Q: The target is a HicB-like antitoxin domain-containing protein from Microgenomates group, and the binder is a nanobody. Each chain is numbered sequentially from its first residue.
Target: MIPNFYLSGVAIVLRTYDKTPWGEIMYNIAMAKKVRKNVLNYRVIIEKERYDDGSIVYSASCPTLGVFDYGDSIEEVQTSIKDGIESAIEFLTEQGREIPTDIPEESIVTFTEVKIPPKSVNLIAA
Starting nanobody, the first template: EVQLQASGGGLVQAGGSLRLSCAASGRTYRITIMAWFRQAPGKEREFVTAIISFDGSTSYTDSVKGRFTISRDNAKNTVYLEMNSLKPEDTAVYYCATVFGGFEGTIELLGAYKYWGQGTQVTVSS

Predicted starting complex, target first:
């Protein structure tokens, strides 16, 4: 029997055999839960945008807060959108307004493949 | 590192129309929100309208809804303000403004904008 242990919304499922010490498992689950207790989570959507002059820009958006930014690289825009999110939270706090958040375990983002209908081939955006 | 140039102001009779332009240069691909503010003599600078680069959505102050239209060119570096049915109360210096990184919750606030154009005078005579 492999025991399963769930402590928070970001669950680390550790499957162990009888030979694995329970103390190590409990410690790791507790540390994961502790790290997650002091953060808010927001989904961020990053898209690569190509302009007519060949330049590339990365957009980032946080739909939950209505925060968005652009950057020259994924790393730059990840940093700037985080700063924007933090600033938005500070503003909402100063206004005494509710701060919405995301719950990562309640969301899934996927890409779904579909076959191109024969009549659609020439209508697909480049 | 964005420079804004507002133009198109002038003298017009009540009921007339004007089109203002705001041309951006520099790091224009980073622009997230383009806004128009106005300042009548002896008054605080106030929000008029804005357009969000990310999704093209627009916002208008109540006093100009249905009369003013904000739009942008295909290259997204020039923004226009079509002003119709002008009233003497619309007399002001009009400023365009922008920012990198955007938050929908502060779109109408002066403090949200970092880059400002020189104003263009609009005078509406009765």
């Amino acid at each position: 029997m492999i025991p399963n242990f769930y402590l928070s919304g970001v669950a680390i499922v550790l499957r162990t055999y009888d030979k694995t010490p329970w103390g190590e498992i409990m410690y790791n689950i507790a540390m994961a839960k502790k790290v997650r207790k002091n953060v808010l989570n927001y989904r961020v959507i990053i898209e690569k945008e190509r302009y007519d002059d060949g330049s590339i820009v990365y957009s980032a958006s946080c739909p939950t807060l209505g925060v968005f930014d652009y950057g020259d690289s994924i790393e730059e825009v990840q940093t700037s959108i985080k700063d924007g999110i933090e600033s938005a939270i500070e503003f909402l706090t100063e206004q005494g307004r509710e701060i919405p958040t995301d719950i990562p375990e309640e969301s899934i983002v996927t890409f779904t493949e579909v076959k191109i209908p024969p009549k659609s081939v020439n209508l697909i955006a480049a | 590192e964005v420079q804004l140039q507002a133009s198109g102001g002038g003298l017009v009779q009540a009921g007339g129309s004007l089109r203002l332009s705001c041309a951006a240069s520099g790091r224009t691909y980073r622009i997230t929100i383009m806004a128009w503010f106005r300042q009548a003599p002896g008054k605080e600078r106030e929000f008029v309208t804005a357009i969000i680069s990310f999704d093209g959505s627009t916002s208008y102050t109540d006093s100009v809804k249905g009369r003013f239209t904000i739009s942008r060119d295909n290259a997204k570096n020039t923004v226009y303000l079509e002003m119709n049915s002008l009233k003497p109360e619309d007399t002001a210096v009009y400023y365009c403004a922008t920012v990198f990184g955007g938050f929908e919750g502060t779109i109408e606030l002066l403090g949200a904008y970092k880059y400002w154009g020189q104003g263009t005078q609009v005078t509406v005579s009765s």
Nothing here was tested at the bench: the structures, and every effect on binding, are model predictions. Take R30I/T106W first. In CDR1, R30 pairs with the target's acidic E76 and hydrogen-bonds to the backbone of its Y70; in CDR3, T106 rests against its F91. Better, worse or tie?

A: Worse, and by a wide margin, in the prediction. The template stands. The model settles on no clear placement for either new side chain. Isoleucine cannot replace arginine's polar contacts, which may contribute, but the two mutations are not separated.

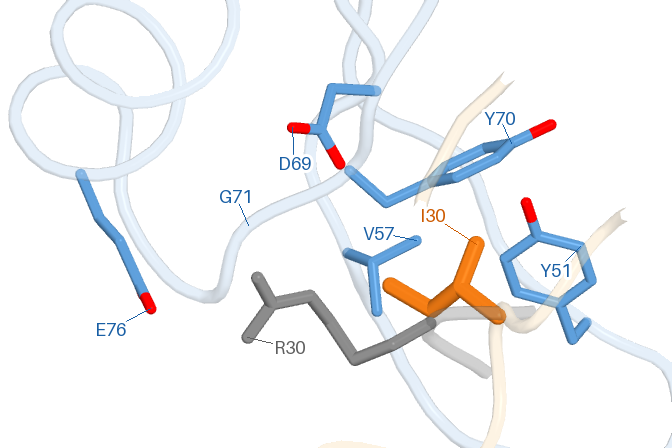
R30I beside the target's Y70, G71 and E76, with the old side chain gray, the new one orange and the target's residues blue. Dashes in these pictures mark polar contacts in a single prediction; a bond that most other predictions lack is treated as absent in the text.

Q: Next, I33L/L109I. I33 in CDR1 touches the target's F68, and L109 in CDR3 touches its F91. Is predicted binding increased, decreased or unchanged?

A: Decreased, so the template is kept. Both new residues still reach the same target phenylalanines, and the binder's T32 even gains contact with the target's D69. The contacts don't explain the loss; a subtle mismatch in side-chain shape is possible.

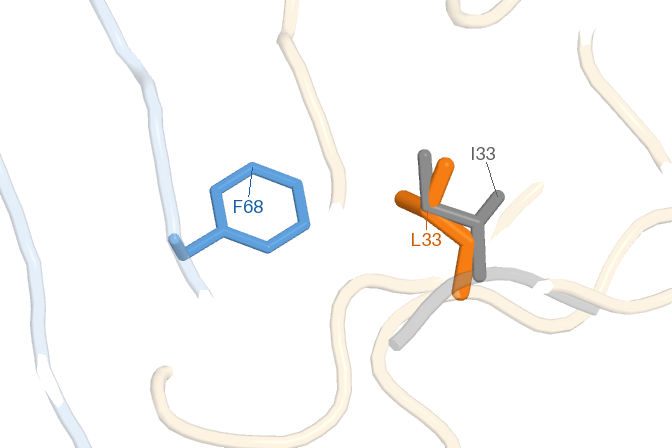
I33L at the target's F68.

Q: What does F100I do to the interaction? F100, in CDR3, only grazes the target's D69.

A: It is predicted to loosen it severely, and the mutation is dropped. The new side chain has no dependable modelled position. So slight a contact can't account for so large a drop; losing the aromatic ring may matter in some way the contacts don't show.

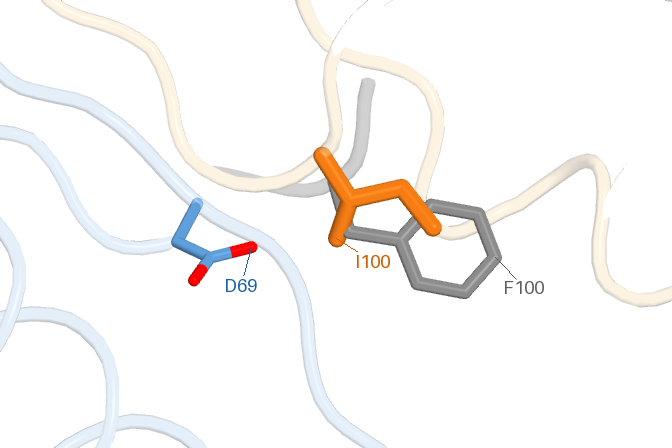
F100I near the target's D69.

Q: Is binding worse or better with G102K? G102, in CDR3, has no side chain, but its backbone hydrogen-bonds with the backbone of the target's F68.

A: Far worse, by prediction, and the template is unchanged. Lysine's placement is unresolved. A likely problem is its charge, set beside the greasy ring of F68.

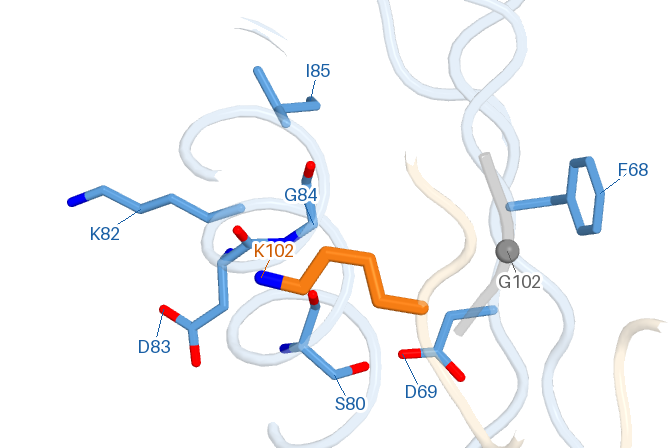
G102K laid onto the earlier design's pose, near the target's F68, D69 and K82.

Q: One position earlier, G101R. G101's backbone hydrogen-bonds to the target's D69. Is this variant a tighter or a looser binder than the template?

A: Tighter, the model predicts, and R101 joins the template. The arginine forms salt bridges with the target's D69 and D83, and its side chain hydrogen-bonds to S80, both side chain and backbone. A positive charge between two acids is the probable gain.

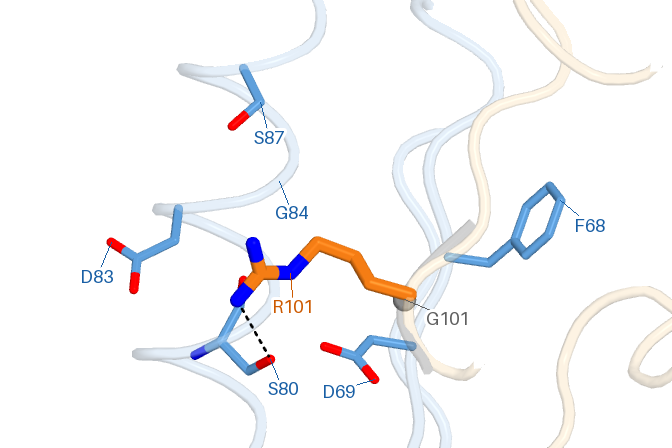
G101R among the target's D69, S80, D83 and G84.

Q: Is Y29N/R101Y an upgrade? Y29, in CDR1, now lies against the target's Y51 and V57, while R101 has the contacts just described.

A: No, a steep downgrade in the prediction; the template keeps Y29 and R101. Neither replacement is placed with confidence. Tyrosine brings no positive charge to D69 and D83, and asparagine is smaller than the tyrosine it replaces. Either could hurt, and the pair can't be split.

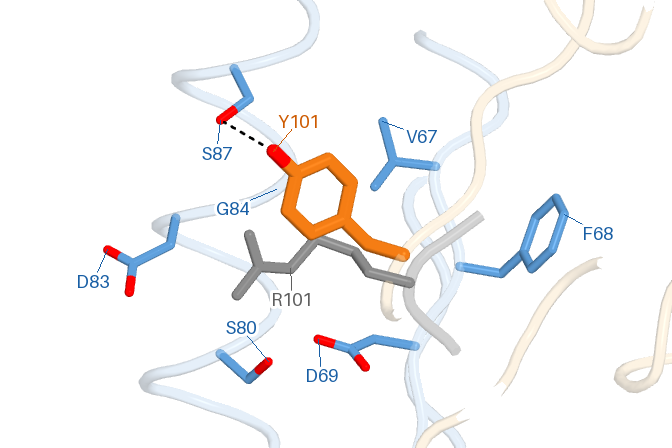
R101Y near the target's D69, S80, D83 and G84.

Q: Now two CDR1 mutations, R30Y/T32F. R30 touches the target's Y70 and pairs with E76; T32 sits against F68, D69 and Y70. Better, worse or tie?

A: Much worse, as predicted, so neither mutation is carried forward. No reliable pose emerges for the new side chains. Phenylalanine is far bulkier than threonine and may not fit among those three target residues, though R30Y could share the blame.

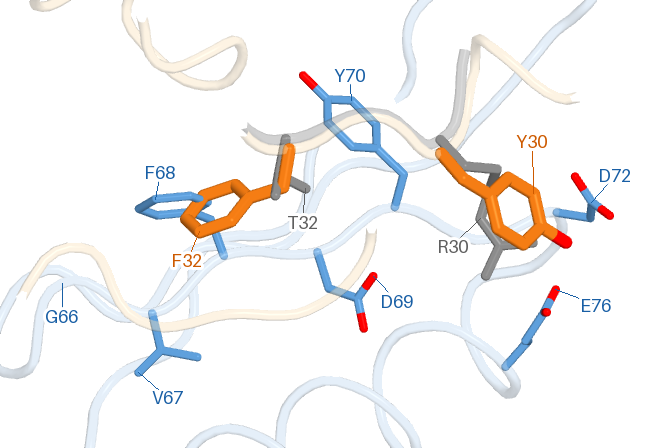
R30Y and T32F laid onto the earlier design's pose, near the target's F68, D69, Y70 and E76.

Q: Classify R101N, a single mutation, as increasing, decreasing or not changing binding. R101 still bridges D69 and D83 and hydrogen-bonds to S80.

A: Greatly decreased, according to the model, and R101 stays. Asparagine keeps hydrogen bonds to the target's D69 and S80 but no longer contacts D83. It is shorter and uncharged, which probably costs more than the remaining hydrogen bonds return.

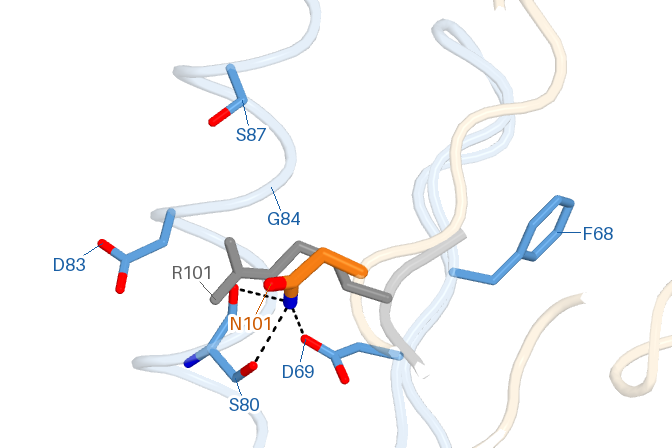
R101N near the target's D69, S80, D83 and G84.

Q: What does F54I/E104V do to the interaction? F54, in CDR2, covers the target's S61 and F68. E104, in CDR3, shares a backbone-to-backbone hydrogen bond with G66 and touches G66 and F68.

A: It is predicted to tighten it, and both mutations enter the template. I54 now meets the target's S59, F68 and Y70, while V104 keeps all of E104's contacts. Taking a negative charge away from F68 may help, but the share of each mutation is unknown.

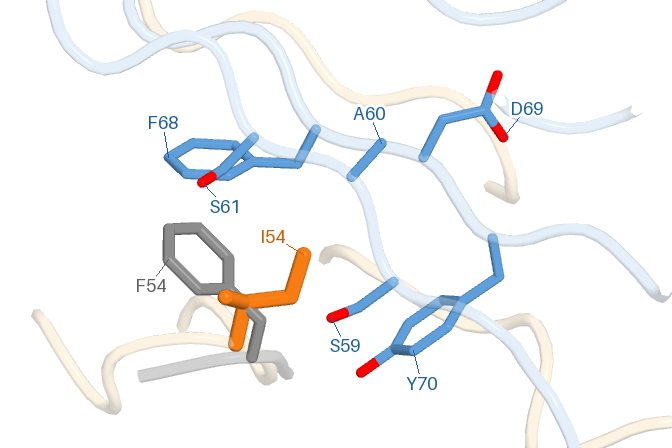
F54I over the target's S59, S61, F68 and Y70.

Q: Is binding worse or better with G102S/F103W? G102 has its backbone hydrogen bond with F68. F103, also in CDR3, fills a greasy patch of the target's V67, A88, F91 and L92.

A: Worse, in the model's estimate; the template holds. S102 keeps the backbone bond, and W103 keeps the patch and adds a hydrogen bond to the backbone of L65. Elsewhere, R101's salt bridges disappear from the model. Tryptophan's extra bulk may strain the fit, but the pair leaves this open.

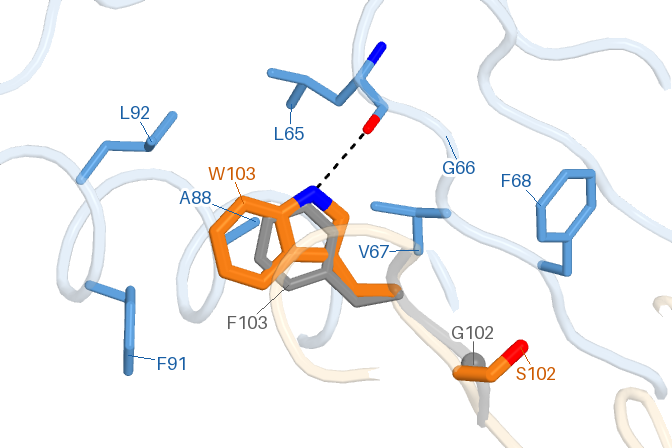
G102S and F103W near the target's L65, V67, F68, F91 and L92.

Q: Is R30Y/R101L a tighter or a looser binder than the template? R30 hydrogen-bonds to the backbone of Y70 and pairs with the target's D72 and E76; R101 has its bridges to D69 and D83 and its bonds to S80.

A: Neither; predicted affinity is about the same, and the template is retained. Y30 touches V57, Y70 and G71 and hydrogen-bonds to D72, while L101 keeps only contact with D69 and G84. Y30's new contacts may offset what R101 gave up, though that is unproven.

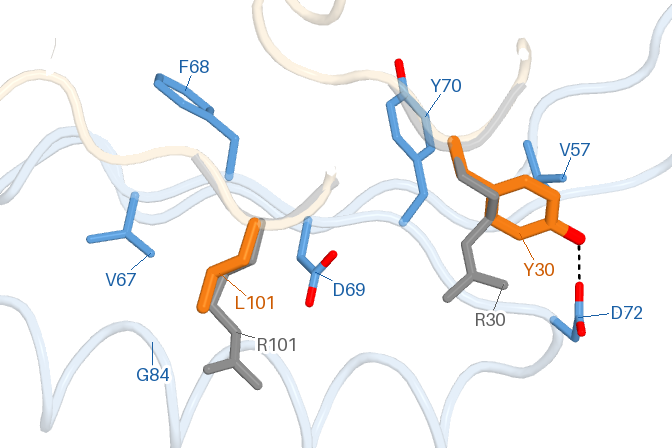
R30Y and R101L near the target's Y70, D72, D69 and G84.

Q: Is I54M/G102I an upgrade? I54 touches S59, F68 and Y70, and G102 offers only its backbone bond to F68.

A: Yes, a predicted upgrade, and both mutations are carried forward. M54 also reaches the target's A60 and D69, and I102 keeps the backbone bond while laying a side chain on F68. More greasy surface around F68 is the likely benefit. It comes even though R101's salt bridges drop out of the model, leaving its hydrogen bonds to S80.

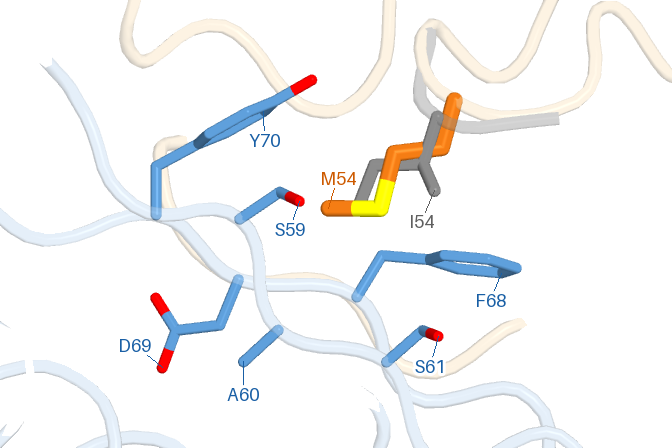
I54M over the target's S59, A60, F68, D69 and Y70.

Q: Tag R30K/S53I: better, worse or tie? R30 still pairs with D72 and E76 and bonds to the backbone of Y70; S53, in CDR2, makes only slight contact with Y70.

A: A predicted tie, so the template is not replaced. K30 keeps the salt bridge to D72 and the contact with Y70 but loses E76, and I53 finds no lasting partner. The retained positive charge may be enough.

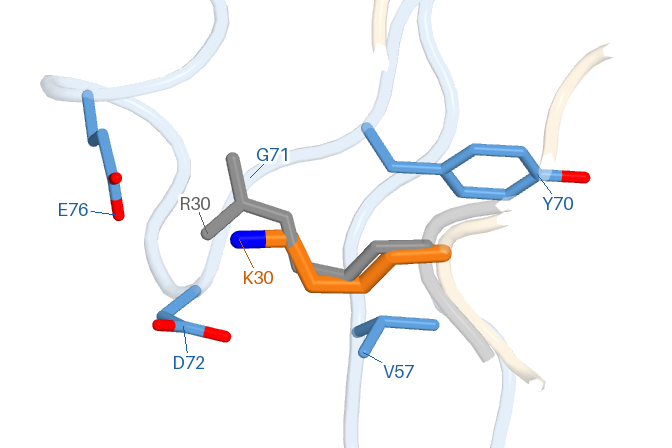
R30K near the target's Y70, D72 and E76.

Q: And R30S/G105N, with the same R30 contacts at stake? G105, in CDR3, lightly touches F91. Is binding increased, decreased or unchanged?

A: Strongly decreased, by prediction, and R30 and G105 remain. S30 scarcely meets Y70, and N105 makes only faint contact with the target's L92 and R97. Serine is too short and uncharged to do arginine's work, a plausible cause, though G105N is not ruled out.

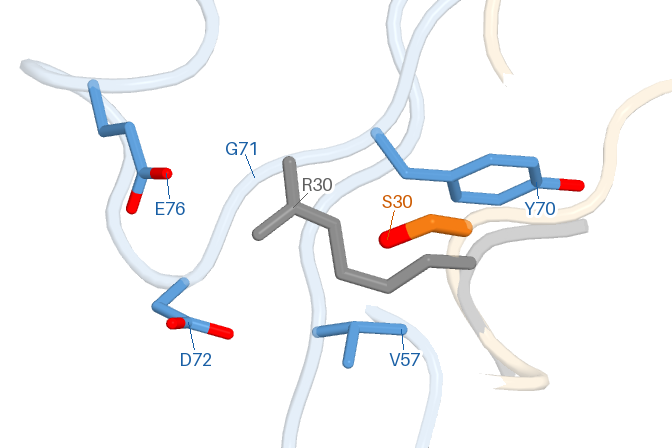
R30S near the target's Y70, D72 and E76.

Q: What does F103R, on its own, do to the interaction? F103 now touches L65, V67, A88, F91 and L92.

A: It is expected to loosen it drastically, so F103 stays. The arginine has no settled position. A charged side chain is poorly suited to a patch this greasy.

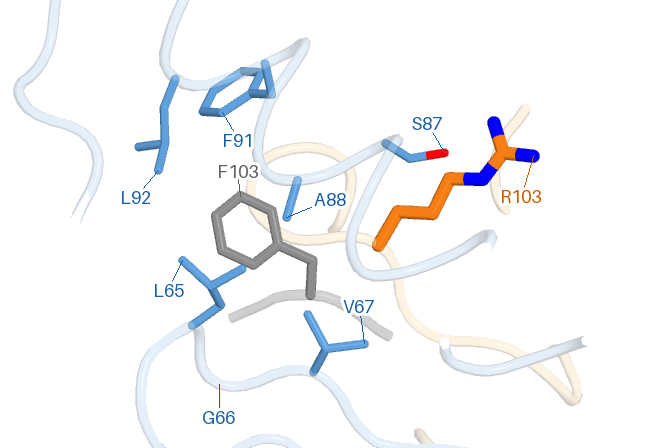
F103R at the target's L65, V67, A88, F91 and L92.

Q: Is binding worse or better with Y29K/F100Y? Y29 lies against Y51, D53 and S55 and hydrogen-bonds to D53; F100 lightly brushes F68, D69 and Y70.

A: Neither; it is predicted to be unchanged, and the template stays put. K29 keeps Y51 and forms a salt bridge with the target's D53, an apparent swap of one polar link for another. Y100 keeps its ring and the same light contacts.

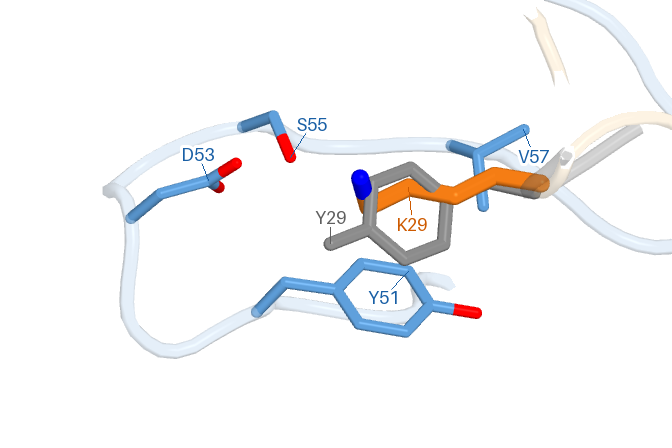
Y29K near the target's Y51, D53 and S55.

Q: Is T32S/V104P tighter or looser than the template? T32 touches F68, D69 and Y70; V104 holds the backbone bond with G66 and touches F68.

A: Far looser, the model predicts, and both mutations are rejected. Neither new residue is confidently placed. Proline restricts the backbone and may upset the bond with G66, but T32S could also contribute.

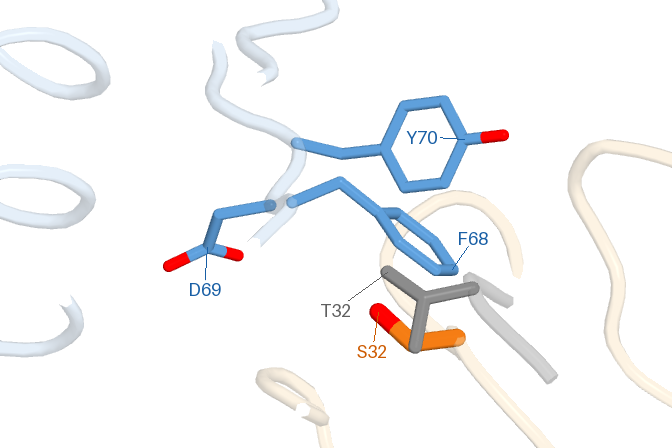
T32S near the target's F68, D69 and Y70.

Q: Which design is best overall, then?

A: The template from I54M/G102I. It differs from the start by F54M, G101R, G102I and E104V, and its predicted binding is far better.
Final nanobody: EVQLQASGGGLVQAGGSLRLSCAASGRTYRITIMAWFRQAPGKEREFVTAIISMDGSTSYTDSVKGRFTISRDNAKNTVYLEMNSLKPEDTAVYYCATVFRIFVGTIELLGAYKYWGQGTQVTVSS

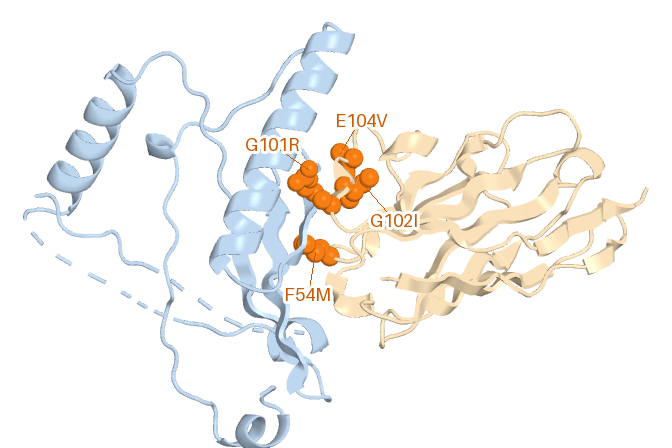
The whole complex, target pale blue and binder pale orange, with the side chains that differ from the start as orange spheres.

Q: What does this target want from a binder?

A: The predictions favor a greasy CDR3 centered on the target's F68 and the patch around F91. Position 103 wants a large aromatic: phenylalanine serves best, arginine alone is ruinous, and tryptophan came in a weaker pair. At 102, isoleucine suits F68 and lysine does not. At 104, valine works with the backbone bond to G66, and proline is a risk. At 54, methionine or isoleucine came in with the gains.

Around that core, the target's acids reward polar partners. Arginine at 101 helps near D69, D83 and S80; asparagine is a poor substitute, while leucine held level only alongside R30Y. At 30, arginine is a sound choice; lysine and tyrosine each held level in one pair, but tyrosine also appeared in a failing one, as did isoleucine and serine. Position 29 accepts tyrosine or, in a pair, lysine near D53.

Keep T32, since both pairs that changed it failed badly, and keep an aromatic at 100. I33 and L109 are also best left alone, as swapping them together cost binding for no visible reason. Above all, avoid placing charge against F68 or the F91 patch.